# Designing an antibody against a ginger leucine-rich repeat protein

The target is leucine-rich repeat-containing protein 74B-like from Zingiber officinale.

Target sequence: MLRLWKFPMQRLSDILKVNGCIQELQLNSSGIGDEGARVIADMLKENQTLRVLELNNNMIEYSGFASLAGALVENKAIRSIHLKLIRLTHT

Starting antibody Fv, numbered sequentially along each chain: VH: EVQLVESGGGLVQPGKSLKLSCEASGFTYNNQEAHWVRQAPGRGLESVAYISNDGSNTKYADAVKGRFTVSRDNAKNLLFLQMNILKSEDTAMYYCARYSDYKYYWGQGTMVTVSS VL: DIQMTQSPSSLPASLGDRVTINCQASQDTGNYLNWYQQKPGKAPKLLIYYGDYLADGVPSRFSGSGSGRDSSFTISSLESEDIGSYYCQQDTPDSNTFGPGTKLEIK

Co-folded model of the target and the binder:
Amino acid sequence: MLRLWKFPMQRLSDILKVNGCIQELQLNSSGIGDEGARVIADMLKENQTLRVLELNNNMIEYSGFASLAGALVENKAIRSIHLKLIRLTHT
Amino acid sequence: EVQLVESGGGLVQPGKSLKLSCEASGFTYNNQEAHWVRQAPGRGLESVAYISNDGSNTKYADAVKGRFTVSRDNAKNLLFLQMNILKSEDTAMYYCARYSDYKYYWGQGTMVTVSS
Amino acid sequence: DIQMTQSPSSLPASLGDRVTINCQASQDTGNYLNWYQQKPGKAPKLLIYYGDYLADGVPSRFSGSGSGRDSSFTISSLESEDIGSYYCQQDTPDSNTFGPGTKLEIK
């Protein structure tokens, strides 16, 4: 399992597009918003070795979720994505 | 458009308390990690406090531990800094900030002056 | 807290100069080091994150380098709009600390 703190998402995406060794990745509580989620989604369209992705306690909203869902239609390798949202407000 | 507006600053005597507020608008959800950063007149930036998006994790600068408490009310889109036992060295402009996707959103600051 | 230092504290420079500002941390920060610009009366602006990544909209004349305990920030050719104060900041899981700042002035 690889755990990262505020690691540049584009660099991580570039690494994972060519890296076949990492199967589990933890990005919990990393301040990832919809832009970061979109970068991860683009990576998932190309990476076929990652099995588990944790994105709990981030700031992903509707457009970020849509990007990830779209990527999962194309990705055949991911077995689970953990995506607990902390929503403490209604407006 | 994202806006952060600090309030609650003013002139206060040493040993007294003051509570700062920061109201955010323009976010869909009020779940970004938040920070208080201060700047003494003619001095540099100093991180004061951090609070996680759900309020479950807080961090403080050594100079303020035990005297300052950061909190949030996500339902009202508010961030707070309770400042107790104020000292002259706490005199500074206090900024609130929120972080997402390598962007910091900053307020304009509220001035706190601690003087006898 | 991780202690941060910067050198120089004040830097007079001429337009077109190559400017370098150094930052040292009391502990290894890996690549979790940012650089900010602050103009008088304004909030800080993030220029460089994760050691050497340019923030969105930041001109390419700005760059960062180094890792661990020693990092530097460079302006390749100084422009008049670059006048202001520059701060390094470490942002690790355990703490977040700014350097004392460098005031960049026209000579």

Every structure and binding outcome here comes from computation rather than experiment.

## Contacts along target Trp5 to Arg11

Do heavy-chain His35→Asp and Tyr102→Gln, with light-chain Asn96→Thr, do anything to predicted binding?

Result: Yes, they strengthen it, and this variant becomes the best design so far. Heavy-chain Tyr102 hydrogen-bonded to the backbone of target Lys6 and Phe7 and rested against Lys6 and Pro8. The glutamine instead packs against target Met9 and bonds to its backbone, which may suit a flexible amide. The other mutated positions make no steady contact before or after, but no mutation can be credited alone.

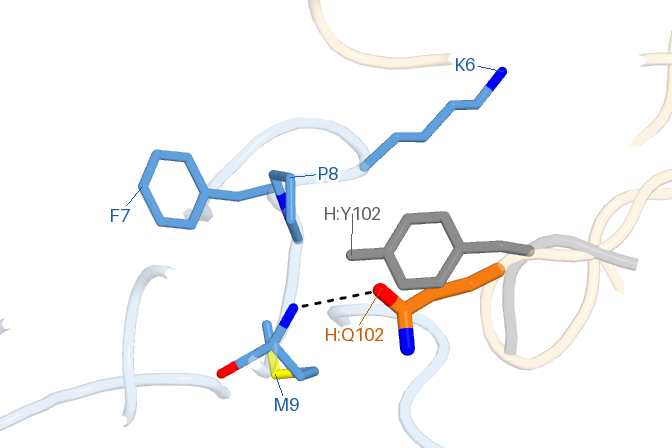
Heavy-chain Tyr102→Gln, with the old side chain gray, the new one orange and target Lys6 to Met9 blue. Here and below, any dashes link polar atoms that lie close in one sampled model; the text goes by what most predictions agree on, which may be fewer bonds.

With heavy-chain Tyr99→Ile and Ser100→Asp and light-chain Tyr32→His, is the variant expected to retain, exceed or fall short of the binding of the best design so far?

Result: It falls far short. The tyrosines lay against target Lys6 and Trp5, respectively, and the serine grazed target Gly31 and Met59. The variant has no reliable modelled placement, so lost aromatic surface is only a possible cause.

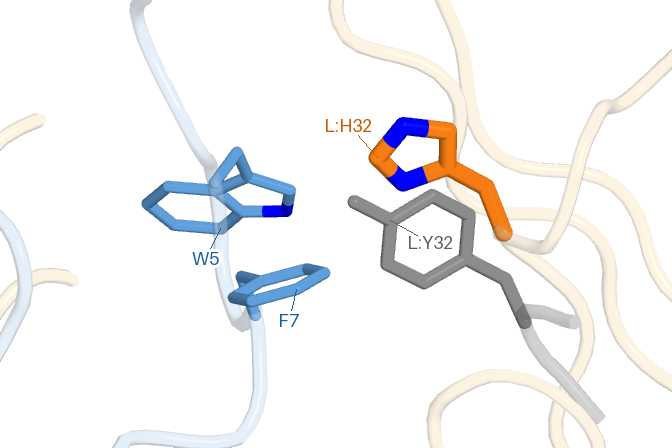
Light-chain Tyr32→His beside target Trp5 and Phe7.

How is predicted binding affected by heavy-chain Asn30→Ile and Asn31→Leu with light-chain Tyr53→Leu?

Result: Positively, so all three carry forward. Light-chain Leu53 keeps the tyrosine's nonpolar contact with target Pro8 but not Arg11. Heavy-chain position 30 gives up a hydrogen bond to target His90, and neither new heavy-chain residue makes steady contact. These losses do not explain the gain. A shift in pose may, as heavy-chain Gln102 and Lys103 now pack against target Gly36 and Glu35, respectively.

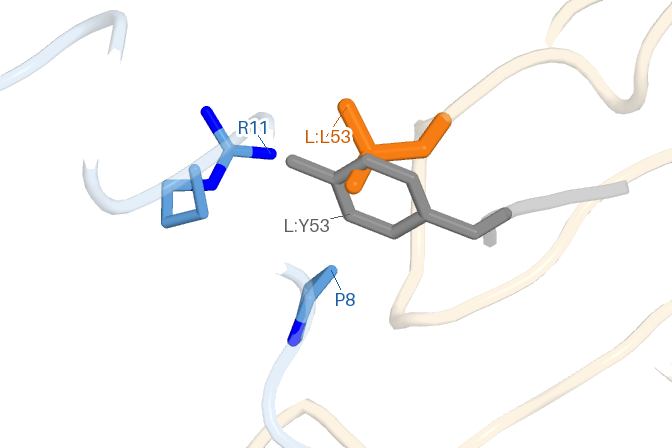
Light-chain Tyr53→Leu beside target Pro8 and Arg11.

## Heavy-chain CDR3 and its surroundings

How do heavy-chain Tyr99→Phe and Asp101→Glu with light-chain Tyr49→Ser change predicted binding?

Result: They erode it severely. Heavy-chain Phe99 still meets target Lys6, but light-chain Ser49 loses the tyrosine's contact with target Pro8. Heavy-chain Asp101 hydrogen-bonded to the target backbone from Gly33 to Gly36, where a helix begins and exposed NH groups typically welcome a carboxylate. The longer glutamate keeps only the bonds to Gly33 and Gly36 and sits near target Glu35, a like charge. Heavy-chain Gln102 also lets go of target Met9.

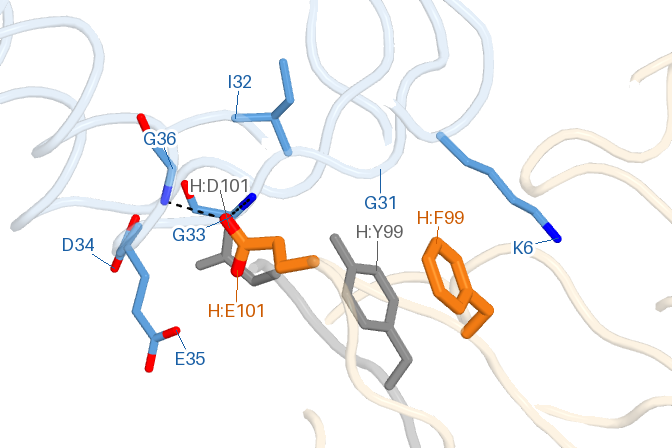
Heavy-chain Asp101→Glu and Tyr99→Phe with target Lys6 and Gly31 to Gly36.

Where does heavy-chain Asp101→Asn with light-chain Thr92→Ser and Pro93→Gln belong: predicted stronger binder, weaker binder or no change?

Result: Much weaker binder, with no dependable pose. Asparagine keeps the size of aspartate but not its charge, which probably suits the start of the target helix. The light-chain mutations may also matter, since Pro93 rested on target Trp5 and Thr92 brushed it.

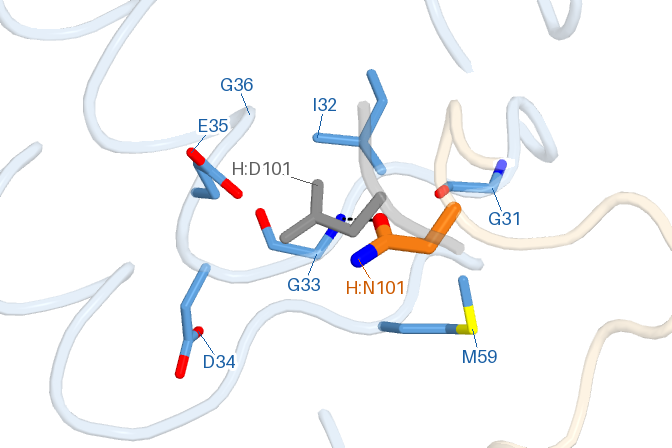
Heavy-chain Asp101→Asn beside target Gly31 to Gly36 and Met59.

Is binding predicted to change at all with heavy-chain Tyr99→Gln and Tyr104→Phe and light-chain Leu53→Ile?

Result: Yes, it weakens sharply. Both tyrosines packed against target Lys6, and the leucine against target Pro8. Glutamine removes a ring that can support the lysine's long carbon chain, making it a plausible culprit, but the variant's placement is too uncertain to tell.

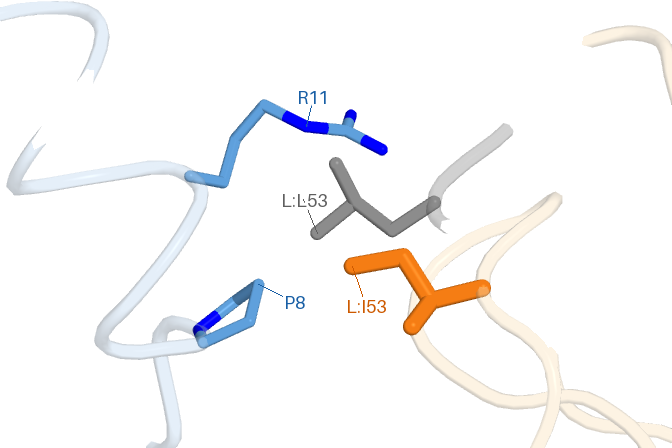
Light-chain Leu53→Ile near target Pro8 and Arg11.

## Target Trp5 and the loops around it

Should heavy-chain Leu31→Met and Tyr104→Asp with light-chain Tyr32→Phe retain, exceed or fall short of the predicted binding of the best design so far?

Result: They fall well short, and no convincing pose emerges. Light-chain Tyr32 packed against target Trp5 and hydrogen-bonded to its backbone, and phenylalanine lacks the hydroxyl for such a bond. Heavy-chain Asp104 removes a ring from beside target Lys6, while Leu31 had no steady contact to lose.

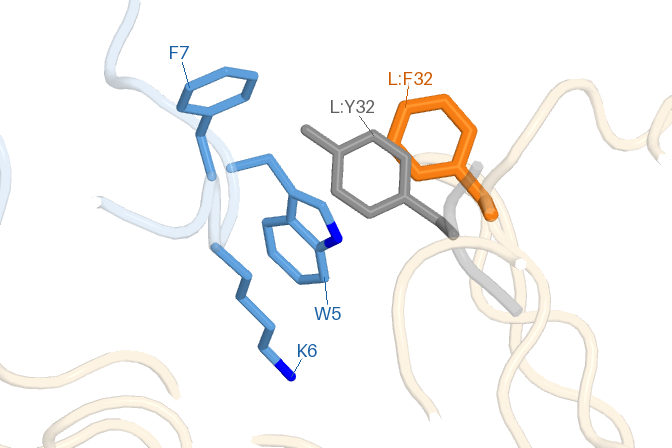
Light-chain Tyr32→Phe, laid onto the earlier pose, with target Trp5, Lys6 and Phe7.

How does modelled binding respond to heavy-chain Tyr29→Trp, Asp35→Arg and Tyr50→Trp?

Result: Very negatively. The tyrosines contacted target Leu88 and Trp5, respectively, and the aspartate lay at the edge of target Lys6. Larger rings may crowd the interface and arginine may repel the lysine, though there is no trustworthy pose to check.

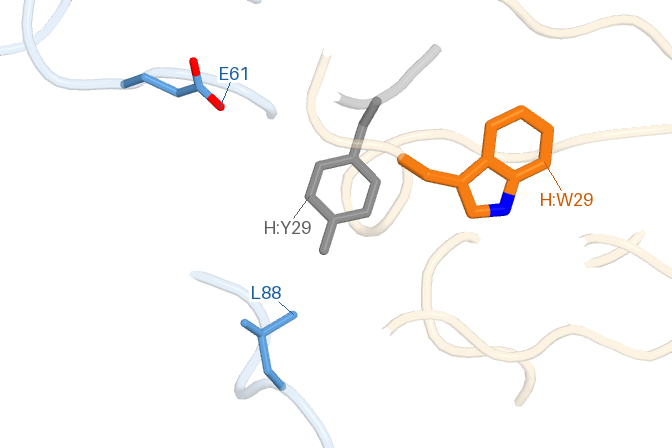
Heavy-chain Tyr29→Trp near target Glu61 and Leu88.

Briefly, what do heavy-chain Gln102→Tyr and light-chain Tyr32→Pro and Leu53→Tyr do to expected binding?

Result: They erode it badly, leaving the pose unresolved. Two mutations restore starting tyrosines, replacing the glutamine at target Met9 and Gly36 and the leucine at target Pro8. The proline removes the ring and hydroxyl facing target Trp5 and constrains the backbone, so the reversions cannot be judged separately.

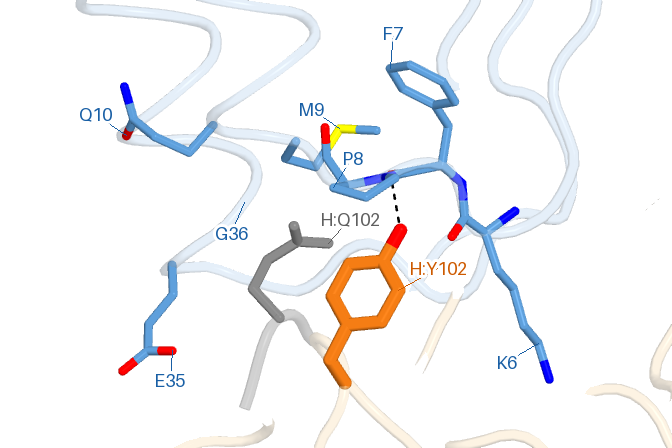
Heavy-chain Gln102→Tyr with target Lys6 to Gln10, Glu35 and Gly36.

Is heavy-chain Gln32→Asn with light-chain Tyr32→Pro and Pro93→Gln a predicted stronger binder, a weaker binder or no change?

Result: Much weaker binder. In a shifted pose, heavy-chain Asn32 packs against target Met59, which the glutamine only skimmed, and light-chain Gln93 still reaches target Trp5. Light-chain Pro32, however, loses both the packing and the hydrogen bond with Trp5, supporting the inference that the tyrosine matters.

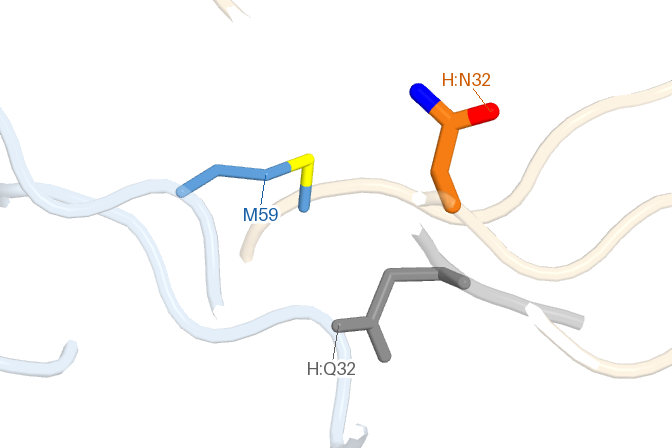
Heavy-chain Gln32→Asn near target Met59, with the old binder laid onto the new pose.

## The CDR3 loops of both chains

Do heavy-chain Ser100→Lys and light-chain Asp91→His and Thr92→Ile make any difference to predicted binding?

Result: Yes, they weaken it greatly, and the antibody cannot be placed with confidence. Light-chain Asp91 formed a salt bridge with target Lys6 and a backbone hydrogen bond to target Trp5. Histidine cannot supply that negative charge. The serine and threonine made only glancing contacts, with target Met59 and Trp5, but bulkier replacements may not fit.

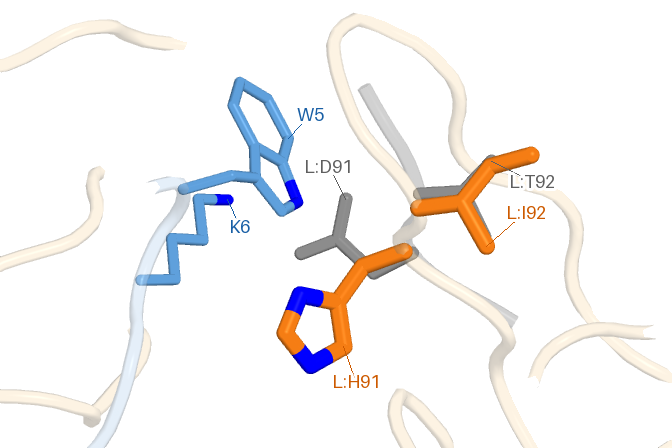
Light-chain Asp91→His and Thr92→Ile, laid onto the earlier pose, beside target Trp5 and Lys6.

Does heavy-chain Leu31→Asp with light-chain Asp91→Arg and Pro93→Gln retain, exceed or fall short of the modelled binding of the best design so far?

Result: It falls short by a wide margin, again without a settled pose. Arginine turns the salt-bridge partner of target Lys6 into a like charge, a likely penalty. The proline at target Trp5 is replaced too, while the leucine had no lasting contact.

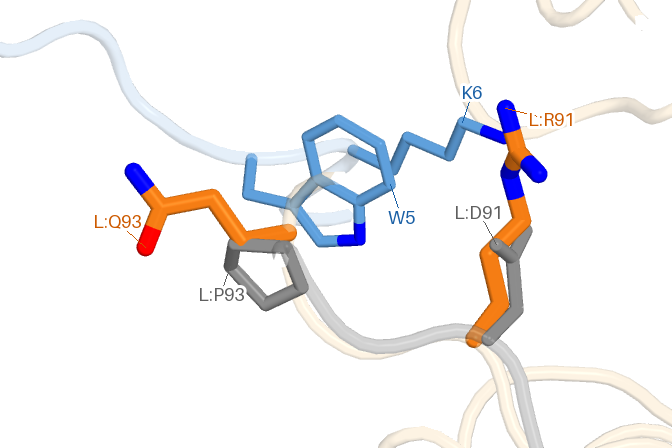
Light-chain Asp91→Arg and Pro93→Gln, laid onto the earlier pose, beside target Trp5 and Lys6.

How is expected binding affected by heavy-chain Tyr50→Met, Ser100→Val and Asp101→Tyr?

Result: Very negatively, with no credible pose. Methionine replaces a ring against target Trp5, and valine adds bulk near target Met59. Tyrosine removes the carboxylate at target Gly33 to Gly36. Variants with glutamate, asparagine and tyrosine there all fare poorly, suggesting that both length and charge matter, although each carries other mutations.

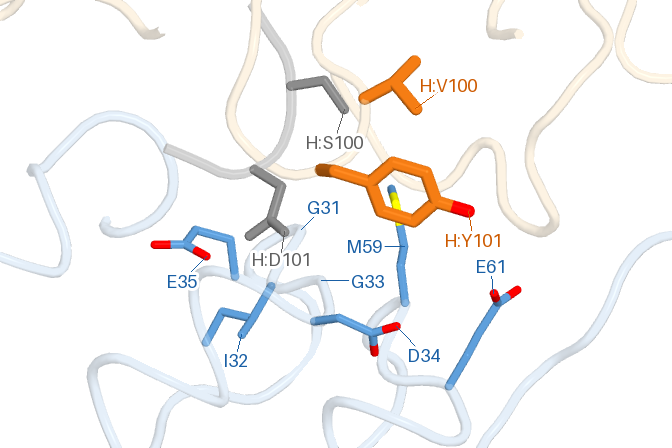
Heavy-chain Asp101→Tyr and Ser100→Val near target Gly31 to Glu35, Met59 and Glu61.

## The CDR2 loops and their neighbours

In short, how do heavy-chain Asn53→Arg and Tyr104→Asp with light-chain Tyr49→His alter predicted binding?

Result: They erode it heavily. The asparagine lay just within reach of target Arg3, so arginine could bring like charges together. The tyrosines covered target Lys6 and Pro8, respectively. With the new pose uncertain, these effects cannot be separated.

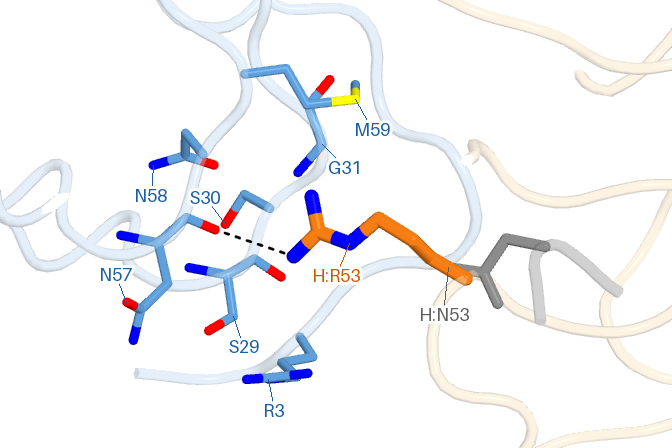
Heavy-chain Asn53→Arg near target Arg3, Ser29 to Gly31 and Asn57 to Met59.

Which bin fits heavy-chain Asn53→Ser and Lys59→Glu with light-chain Gly30→Ser: predicted stronger binder, weaker binder or no change?

Result: Stronger binder, and the new best design so far. Heavy-chain Glu59 forms a salt bridge with target Arg3, where the lysine had no steady contact. Neither serine engages the target. The pose shifts, bringing heavy-chain Gln32 and Glu33 onto target Leu4, while heavy-chain Tyr50 leaves target Trp5 and light-chain Tyr32 and Asp91 lose their backbone bonds with it. The charge reversal plausibly helps, but is not tested alone.

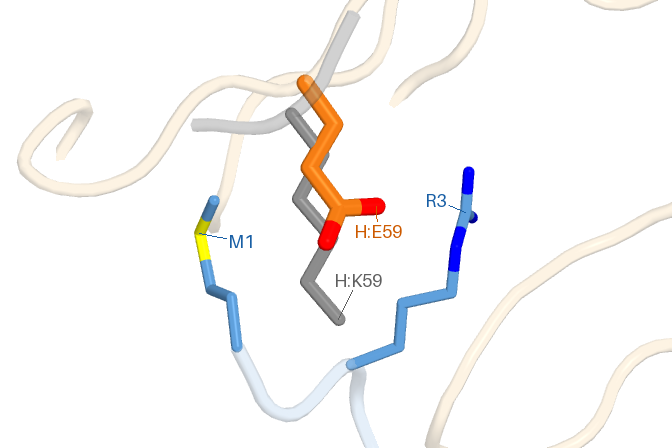
Heavy-chain Lys59→Glu beside target Met1 and Arg3.

Do heavy-chain Glu33→Trp and Thr58→Ile with light-chain Tyr50→Gln affect predicted binding at all?

Result: Yes, they weaken it drastically, and no reliable pose remains. The glutamate formed a salt bridge with target Lys6 and bonded to the backbone of target Leu4. The tyrosine spread across target Phe7, Pro8 and Arg11, while the threonine made no steady contact. Losing the charge, the broad ring or both probably explains the drop.

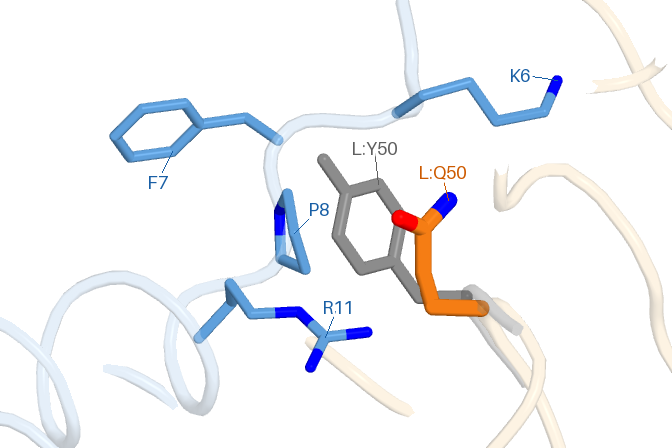
Light-chain Tyr50→Gln with target Lys6, Phe7, Pro8 and Arg11.

## What this target wants from a binder

The best design overall carries heavy-chain Asn30→Ile, Asn31→Leu, His35→Asp, Asn53→Ser, Lys59→Glu and Tyr102→Gln, plus light-chain Gly30→Ser, Tyr53→Leu and Asn96→Thr. Its predicted binding is far better than that of the starting antibody, and its modelled interface is moderately confident.

Final sequence: VH: EVQLVESGGGLVQPGKSLKLSCEASGFTYILQEADWVRQAPGRGLESVAYISSDGSNTEYADAVKGRFTVSRDNAKNLLFLQMNILKSEDTAMYYCARYSDQKYYWGQGTMVTVSS VL: DIQMTQSPSSLPASLGDRVTINCQASQDTSNYLNWYQQKPGKAPKLLIYYGDLLADGVPSRFSGSGSGRDSSFTISSLESEDIGSYYCQQDTPDSTTFGPGTKLEIK

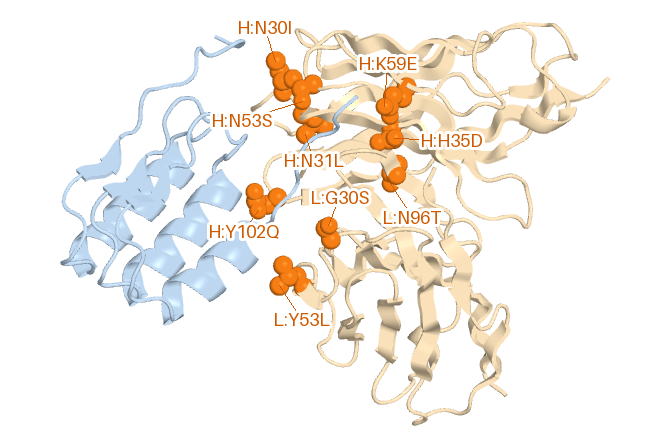
The final complex, with the target pale blue, the binder pale orange and side chains that differ from the start as orange spheres.

The predictions favor acidic partners for the target's basic residues: heavy-chain Asp35 and Glu59 for Arg3, heavy-chain Glu33 and light-chain Asp91 for Lys6, and light-chain Asp52 for Arg11. They also favor a short carboxylate, heavy-chain Asp101, against the backbone of target Gly33 to Gly36, and an amide, heavy-chain Gln102, at target Met9.

Aromatic and nonpolar side chains supply the packing. Heavy-chain Tyr99 and Tyr104 flank target Lys6, light-chain Tyr32 and Pro93 meet target Trp5, and light-chain Tyr49, Tyr50 and Leu53 cover target Pro8.

Because mutations always came in groups, each preference is an inference. Taken together, the predictions argue against stripping these rings, placing positive charge near target Arg3 or Lys6, and lengthening or neutralizing heavy-chain Asp101.